Mutating a minibinder against a DUF3168 domain-containing protein

Target sequence: MDPQQEIFTELRARLLRLFPNSVYDGALPDASTPYPFLYLGESTADDDANKSAVFGEVTQSVHVWMADVKKRGTLSSMMLDVKKVARAINRTKNFQWQVSGIHQTILPDKTTKTPLLHGVVEMTFSFS

Starting minibinder: DEKEDLTPRDAMRAAFRLRSLTKAYMKKNGASDFEAAYAYLQEKTREELYELAIRERAEEEAAQ

The predicted pose of the binder on its target:
């Protein structure tokens, strides 16, 4: 089983339990998608293909969009929940997991007429 | 007469484009502060990003 797919599927399932009907991936969300929502974005996988072990890391981004810039605290709480969910993933069907790094930022978005907040949580998962 | 708001789809597309532009800018210029570079580029490109998002929406609608 592909470790990149296993961690993606587990993360998505757990996020959907916390944020029902608000988690998207793959294609861009529909034009009518309500705020706030989460989007599972870029993922990269790096593994060591030598004979010593099959282990590596998967980096997965989660984006959180908020329509009200006054709700920075709410956005921060949602991003904290994402991090807590990620840190709770210790095992999938074929792999053991540990979060080895998280980088987060909150980006004001003024391209829109009504400014938005865009939270980004980039998580690195080590597997063995 | 005022600019319409971007849909969530258009806004996300524009934001991802800006992220990509910011990373390229930082690599070219040796910058290390993503948030500062992102804010700078957003101010410089805001109108272009909006106009591109509206055009891309129209192209998608025509292709349905």
């Amino acid at each position: 089983m592909d470790p990149q797919q296993e961690i993606f599927t587990e993360l998505r399932a757990r996020l959907l339990r916390l944020f029902p009907n608000s988690v998207y991936d793959g294609a861009l969300p529909d034009a009518s998608t309500p705020y706030p929502f989460l989007y599972l974005g870029e993922s990269t996988a790096d593994d060591d293909a030598n004979k010593s072990a099959v282990f590596g890391e998967v980096t997965q981004s989660v984006h959180v969009w908020m329509a009200d810039v006054k709700k920075r605290g709410t956005l921060s709480s949602m991003m904290l929940d994402v991090k807590k969910v990620a840190r709770a993933i210790n095992r999938t069907k074929n792999f053991q997991w540990q979060v080895s790094g998280i980088h987060q930022t909150i980006l004001p978005d003024k391209t829109t007429k009504t400014p938005l907040l865009h939270g980004v949580v980039e998580m690195t998962f080590s597997f063995s | 007469d005022e600019k319409e708001d971007l849909t969530p789809r258009d806004a996300m597309r524009a934001a991802f484009r800006l992220r990509s532009l910011t990373k390229a800018y930082m690599k070219k210029n040796g910058a290390s502060d993503f948030e500062a570079a992102y804010a700078y580029l957003q101010e410089k490109t805001r109108e272009e990003l909006y106009e591109l998002a509206i055009r891309e929406r129209a192209e998608e609608e025509a292709a349905q």

All structures and binding effects described here come from prediction rather than measurement.

Step 1. The binder mutations F34V and R46Y together give a large predicted loss. In the starting design's second helix, F34 rests on target L107, while R46 lies against the target loop at K110 and T111. The variant has no reliable pose, so its contacts are unknown. Either a smaller hydrophobic group or a rigid ring replacing a flexible arginine could spoil the fit. The starting sequence remains the working design.

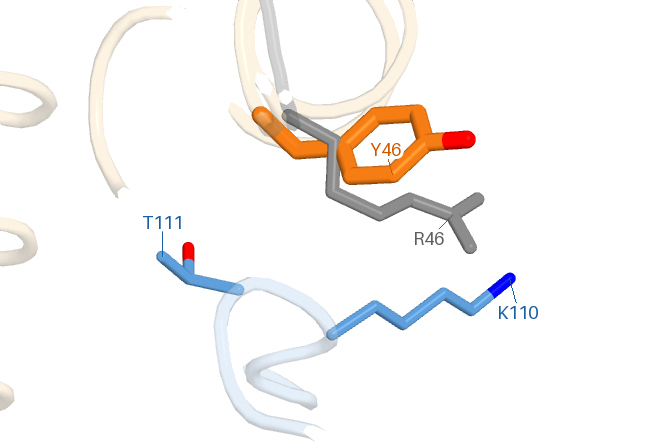
R46Y near target K110 and T111, with the old side chain gray, the new one orange and target residues blue. Each close-up shows one of several predicted models, with close polar atoms joined by dashes; the text goes by what most predictions agree on, which may be fewer bonds.

Step 2. A15I with F16Q is predicted to destabilize the complex severely, and both are dropped. These first-helix positions meet aromatic target residues: A15 touches W65, and F16 covers Y39 and H63. No convincing placement emerges for the variant. Isoleucine may crowd the tryptophan, or polar glutamine may be a poor substitute for a ring.

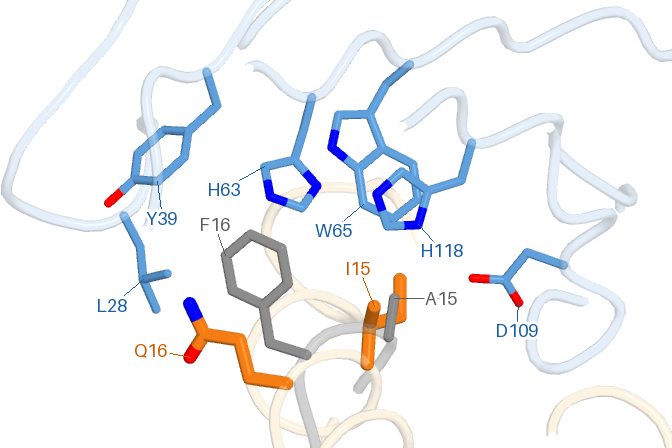
A15I and F16Q, overlaid on the earlier pose, near target Y39, H63 and W65.

Step 3. Y50F, in the second helix, comes out ahead in the prediction and joins the working design. The tyrosine only grazes target T111, whereas phenylalanine packs against both T111 and K113. Binder K3 also gains a hydrogen bond from its backbone to target K113, and binder D5 now touches target T112. Removing the hydroxyl probably lets the ring settle against the nonpolar parts of this loop.

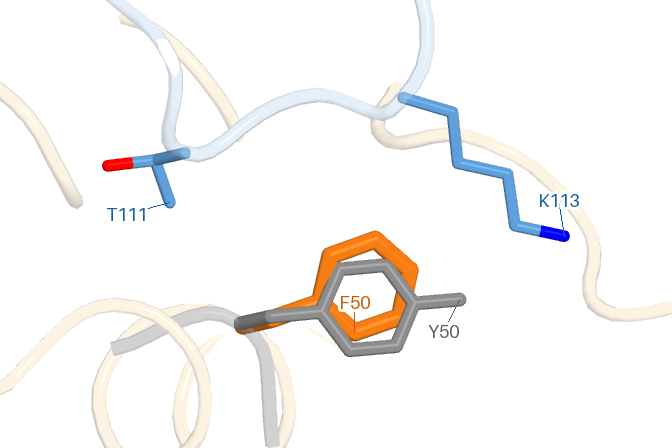
Y50F beside target T111 and K113.

Step 4. For E4N with R13Y, the predicted effect is negative, so neither is kept. Position 4, in the binder's N-terminal loop, brushes target K113 with either side chain. In the first helix, R13 lies against target L28, which tyrosine scarcely reaches. Binder K3 loses its hydrogen bond, and binder R9 loses one to the backbone of target P29. Arginine's flexible stem may suit L28 better than a ring does, though E4N could also contribute.

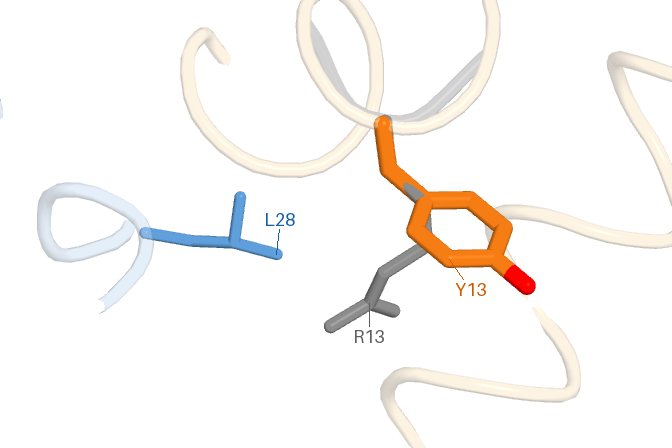
R13Y beside target L28.

Step 5. R13F with Y38V falls far behind in the prediction and is discarded. Phenylalanine at 13 makes only glancing contact with target L28. In the second helix, Y38 rests on target L107, but the shorter valine hardly meets it. Binder Q42 also loses its hydrogen bond to the backbone of target P108. Both helices give up packing, which suggests that hydrophobicity is of little use without the right reach and shape.

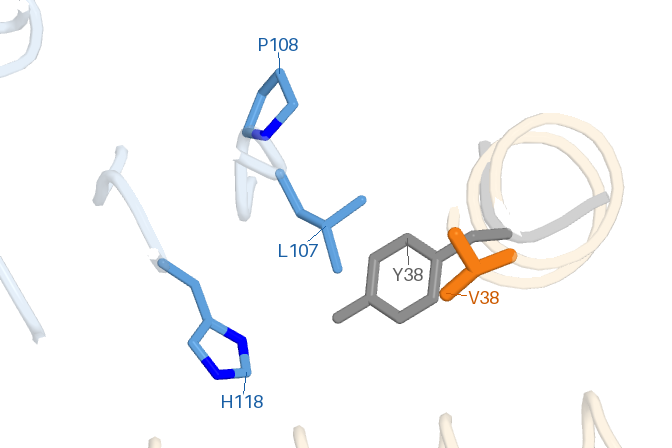
Y38V near target L107, P108 and H118.

Step 6. Combining D5S and M12Y is predicted to be very harmful, and the working design stays as it is. Binder D5 ties the N-terminal loop to the target through hydrogen bonds to the backbone of K113 and T114. M12, in the first helix, sits among target L28, P29, F37, Y39 and W65. The variant cannot be placed with confidence. Tyrosine may be too bulky for that pocket, and serine lacks the aspartate's reach and charge.

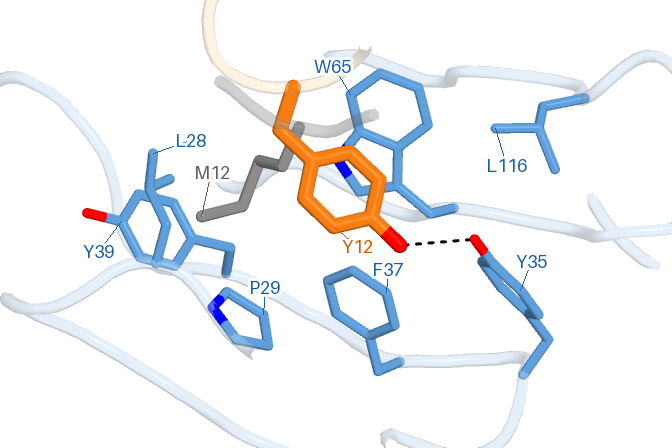
M12Y among target L28, P29, F37, Y39 and W65.

Step 7. E4Y and R9V bring a predicted loss and are set aside. Tyrosine at 4 finds no lasting contact. R9, in the first helix, packs on target L28 and hydrogen bonds to the backbone of P29, whereas valine touches A31 instead. Binder L6, P8 and A11 gain contacts with target T111 or T112, but binder K3 and D5 lose hydrogen bonds to target K113. The new packing apparently fails to make up for the lost bonds.

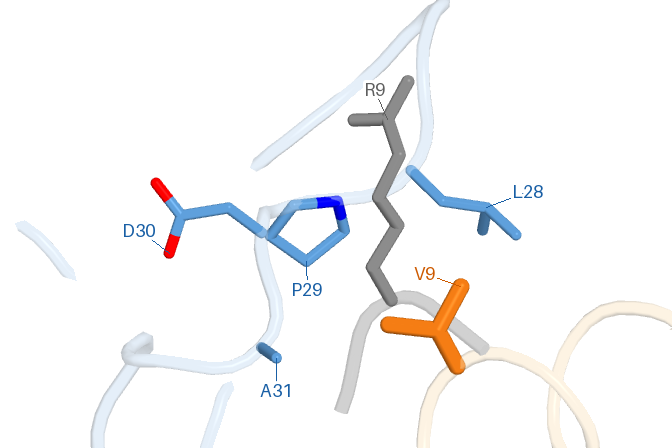
R9V beside target L28, P29, D30 and A31.

Step 8. R9I alone produces a large predicted loss and is not carried forward. No trustworthy pose is found, but the single mutation does isolate position 9. Like valine, isoleucine has no side-chain donor for a backbone carbonyl, so the arginine's hydrogen bonding to the target loop at P29 probably matters. The contacts do not explain why this variant fares worse than the valine one.

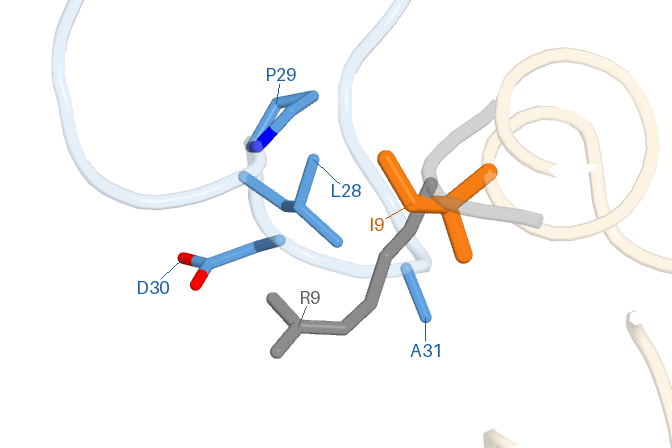
R9I, overlaid on the earlier pose, beside target L28, P29, D30 and A31.

Step 9. The predicted effect of R13F with E43P is strongly negative, and both are left out. R13 again gives way to a ring beside target L28. E43 only skims target K110, but it lies within the second helix, where proline would interrupt backbone hydrogen bonding. A distorted helix is plausible, although the variant has no dependable pose and the two effects cannot be separated.

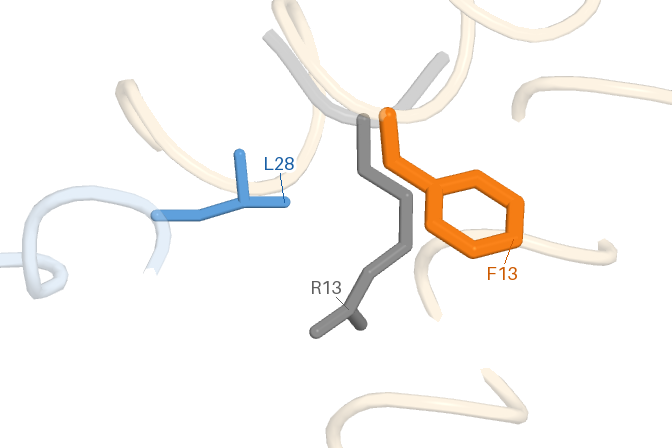
R13F next to target L28.

Step 10. T7N with R19M is predicted to stabilize the complex, and both enter the working design. Position 7, just before the first helix, touches target A31 before and after. Within that helix, methionine at 19 keeps the arginine's packing on target H63 but gives up a salt bridge with target E122, so that charge pair appears dispensable. Methionine may suit the strand surface, and asparagine often caps helices well, but the contacts alone do not account for the gain.

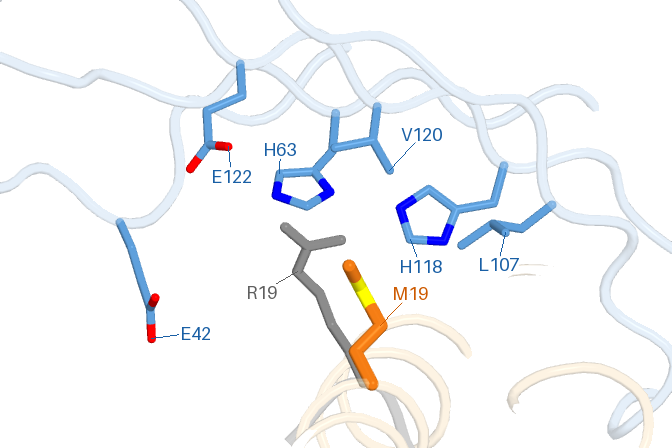
R19M near target H63, H118, V120 and E122.

Step 11. L6Q comes out behind in the prediction, so leucine stays. In the N-terminal loop, L6 rests on target T112. Glutamine instead packs on target T114 and L116 and hydrogen bonds to the backbone of A67, T114 and P115, while its own backbone bonds to target Y35. However, binder D5, R46 and F50 lose packing on target T112, K110 and T111, respectively. The new bonds seem to come at the expense of the wider grip on this target loop.

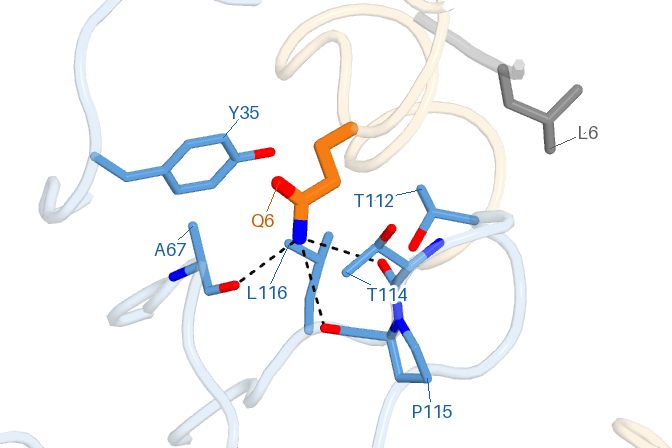
L6Q, with the old binder overlaid on the new pose, near target Y35, A67, T112, T114, P115 and L116.

Step 12. Pairing L6I with F16S leads to a large predicted loss, and neither is adopted. Isoleucine leaves target T112 for Y35, T114 and L116. Serine at 16 makes no consistent contact where phenylalanine covered target Y39 and H63. Despite some new contacts elsewhere, binder D5, F34 and F50 lose packing on target T112, L107 and K113, respectively. Both the uncovered aromatic patch and the rearranged loop could be responsible.

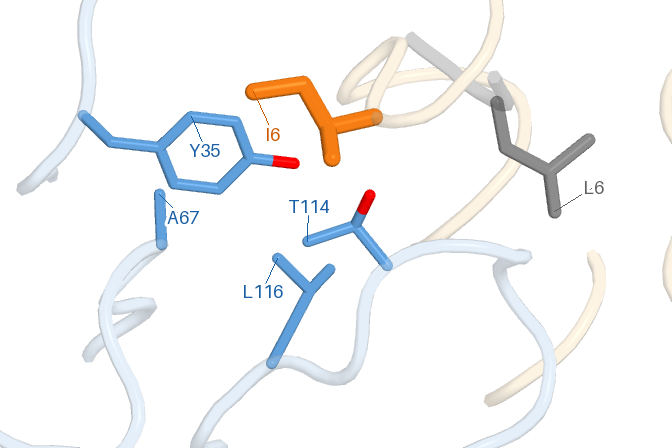
L6I, with the old binder overlaid on the new pose, near target Y35, A67, T114 and L116.

Step 13. E35S and L49M, both in the second helix, are predicted to destabilize the complex greatly and are dropped. Serine preserves the glutamate's hydrogen bond to target T105, while methionine loses the leucine's faint contact with target T111. These local changes explain little of so large an effect. Binder D5, F34 and F50 again lose packing, so the helix may sit differently, perhaps because serine is a weaker helix former.

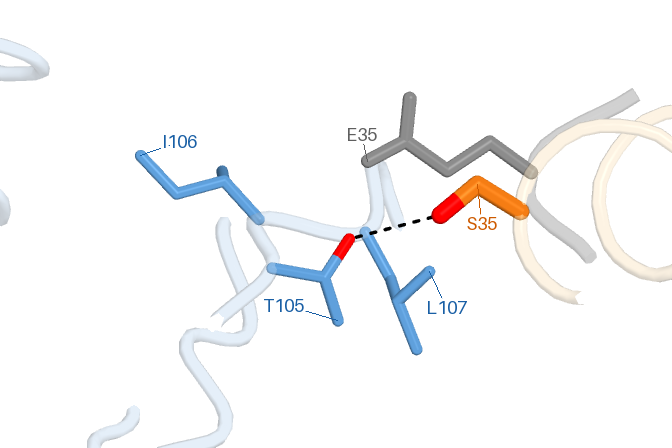
E35S beside target T105, I106 and L107.

Step 14. L6D is predicted to be highly harmful, leaving the working design unchanged. Aspartate still touches target T112 and adds hydrogen bonds to target T114 and, through its backbone, Y35. Binder E4 gains backbone bonds to target T111 and K113, but binder D5 loses its packing on target T112 and K113 and its bond to the K113 backbone. All three variants at position 6 take D5 off target T112, suggesting that leucine helps position its neighbor.

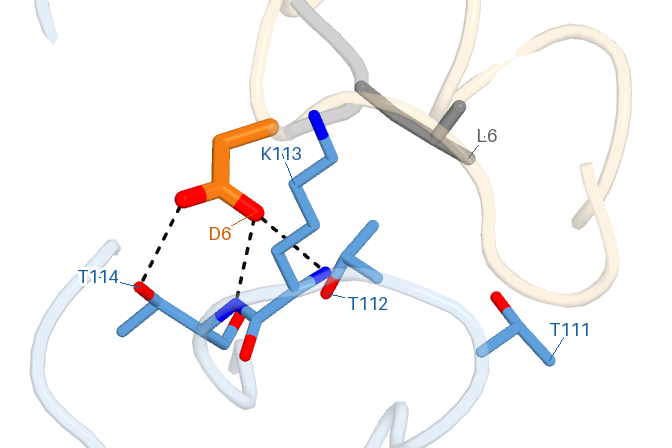
L6D beside target T111, T112, K113 and T114.

Step 15. P8M ends up far behind in the prediction, and proline is retained. At the start of the first helix, P8 nestles against target T33, Y35 and F37. Methionine keeps those partners and adds P29 and A31, so lost contacts do not explain the result. Proline's compact, rigid ring may fix the beginning of the helix in a way that a flexible side chain cannot.

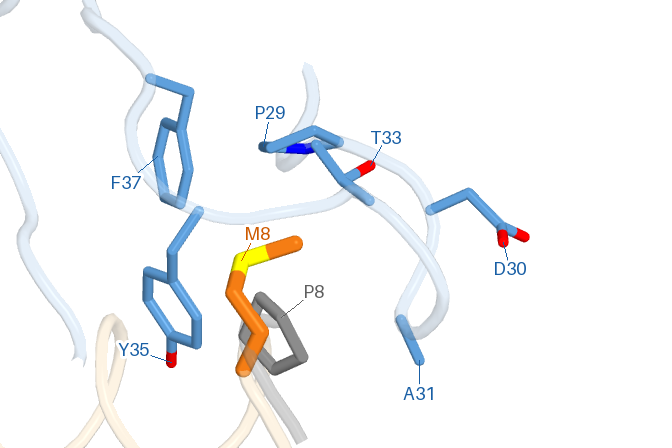
P8M among target P29, A31, T33, Y35 and F37.

Step 16. D5N with A11Y causes a large predicted loss and is not kept. Asparagine holds none of the aspartate's contacts with target T112, K113 and T114. In the first helix, A11 lightly touches several target residues, while tyrosine packs on T112 and L116 and hydrogen bonds to the T114 backbone. Binder L6, P8 and Q42 each lose a contact. The ring may displace the N-terminal loop, or the aspartate's charge may be needed to hold it there.

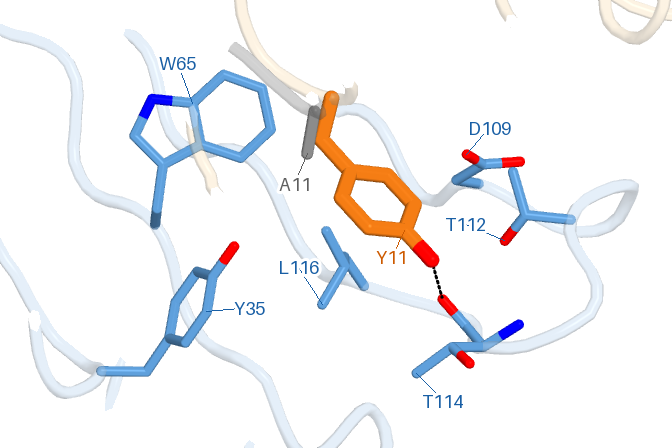
A11Y near target Y35, D109, T112, T114 and L116.

Step 17. M12V with Y38H yields a predicted gain, and both join the working design. Valine no longer reaches target Y39 but keeps L28, P29, F37 and W65. Histidine preserves the packing on target L107, offering a flat ring that valine lacked at position 38. Binder P8, M19 and L49 gain contacts with target A31, H118 and T111, respectively, although binder F50 leaves T111. The smaller side chains may let the helices settle closer, but neither can be credited alone.

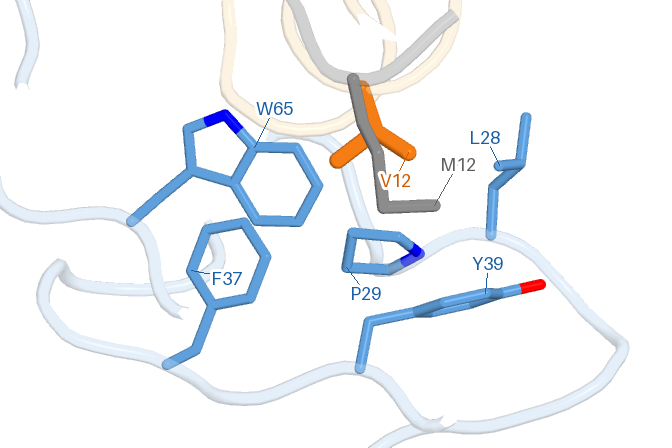
M12V among target L28, P29, F37, Y39 and W65.

The best design overall carries T7N, M12V, R19M, Y38H and Y50F. It comes out far ahead of the starting design in the prediction, with a confidently modelled interface.

Final minibinder: DEKEDLNPRDAVRAAFRLMSLTKAYMKKNGASDFEAAHAYLQEKTREELFELAIRERAEEEAAQ

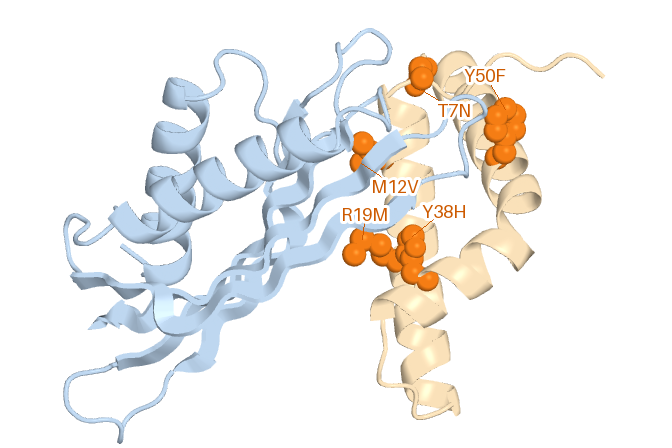
The final complex, with the target pale blue, the binder pale orange and the side chains that differ from the start as orange spheres.

For this target, the predictions favor a first helix that fits closely over the hydrophobic and aromatic surface around target L28, F37, Y39, H63 and W65. On the binder, that means proline at 8, a modest nonpolar residue at 12, a small one at 15 and an aromatic ring at 16. Methionine at 19 lies on target H63, H118 and V120, and binder K23 pairs with target E42. Arginine is favored at 9, for hydrogen bonds to the backbone of target L28 and P29, and at 13, for packing on L28.

The predictions also favor holding the target's K110 to T114 loop with both the N-terminal loop and the second helix. Binder D5 and Q42 bond to its backbone, while binder L6, R46, L49 and F50 pack against it. Rings at binder positions 34 and 38 cover target L107, and binder E35 bonds to target T105. Preferences drawn from paired mutations are less certain than those isolated at 6, 8, 9 and 50.

The predictions argue against replacing L6, P8 or R9, and more tentatively against bulky rings at 11 to 13, polar residues at 16 and proline within the second helix. Extra contacts at one position are a poor guide, and the designs predicted to do best keep the surrounding interface largely intact.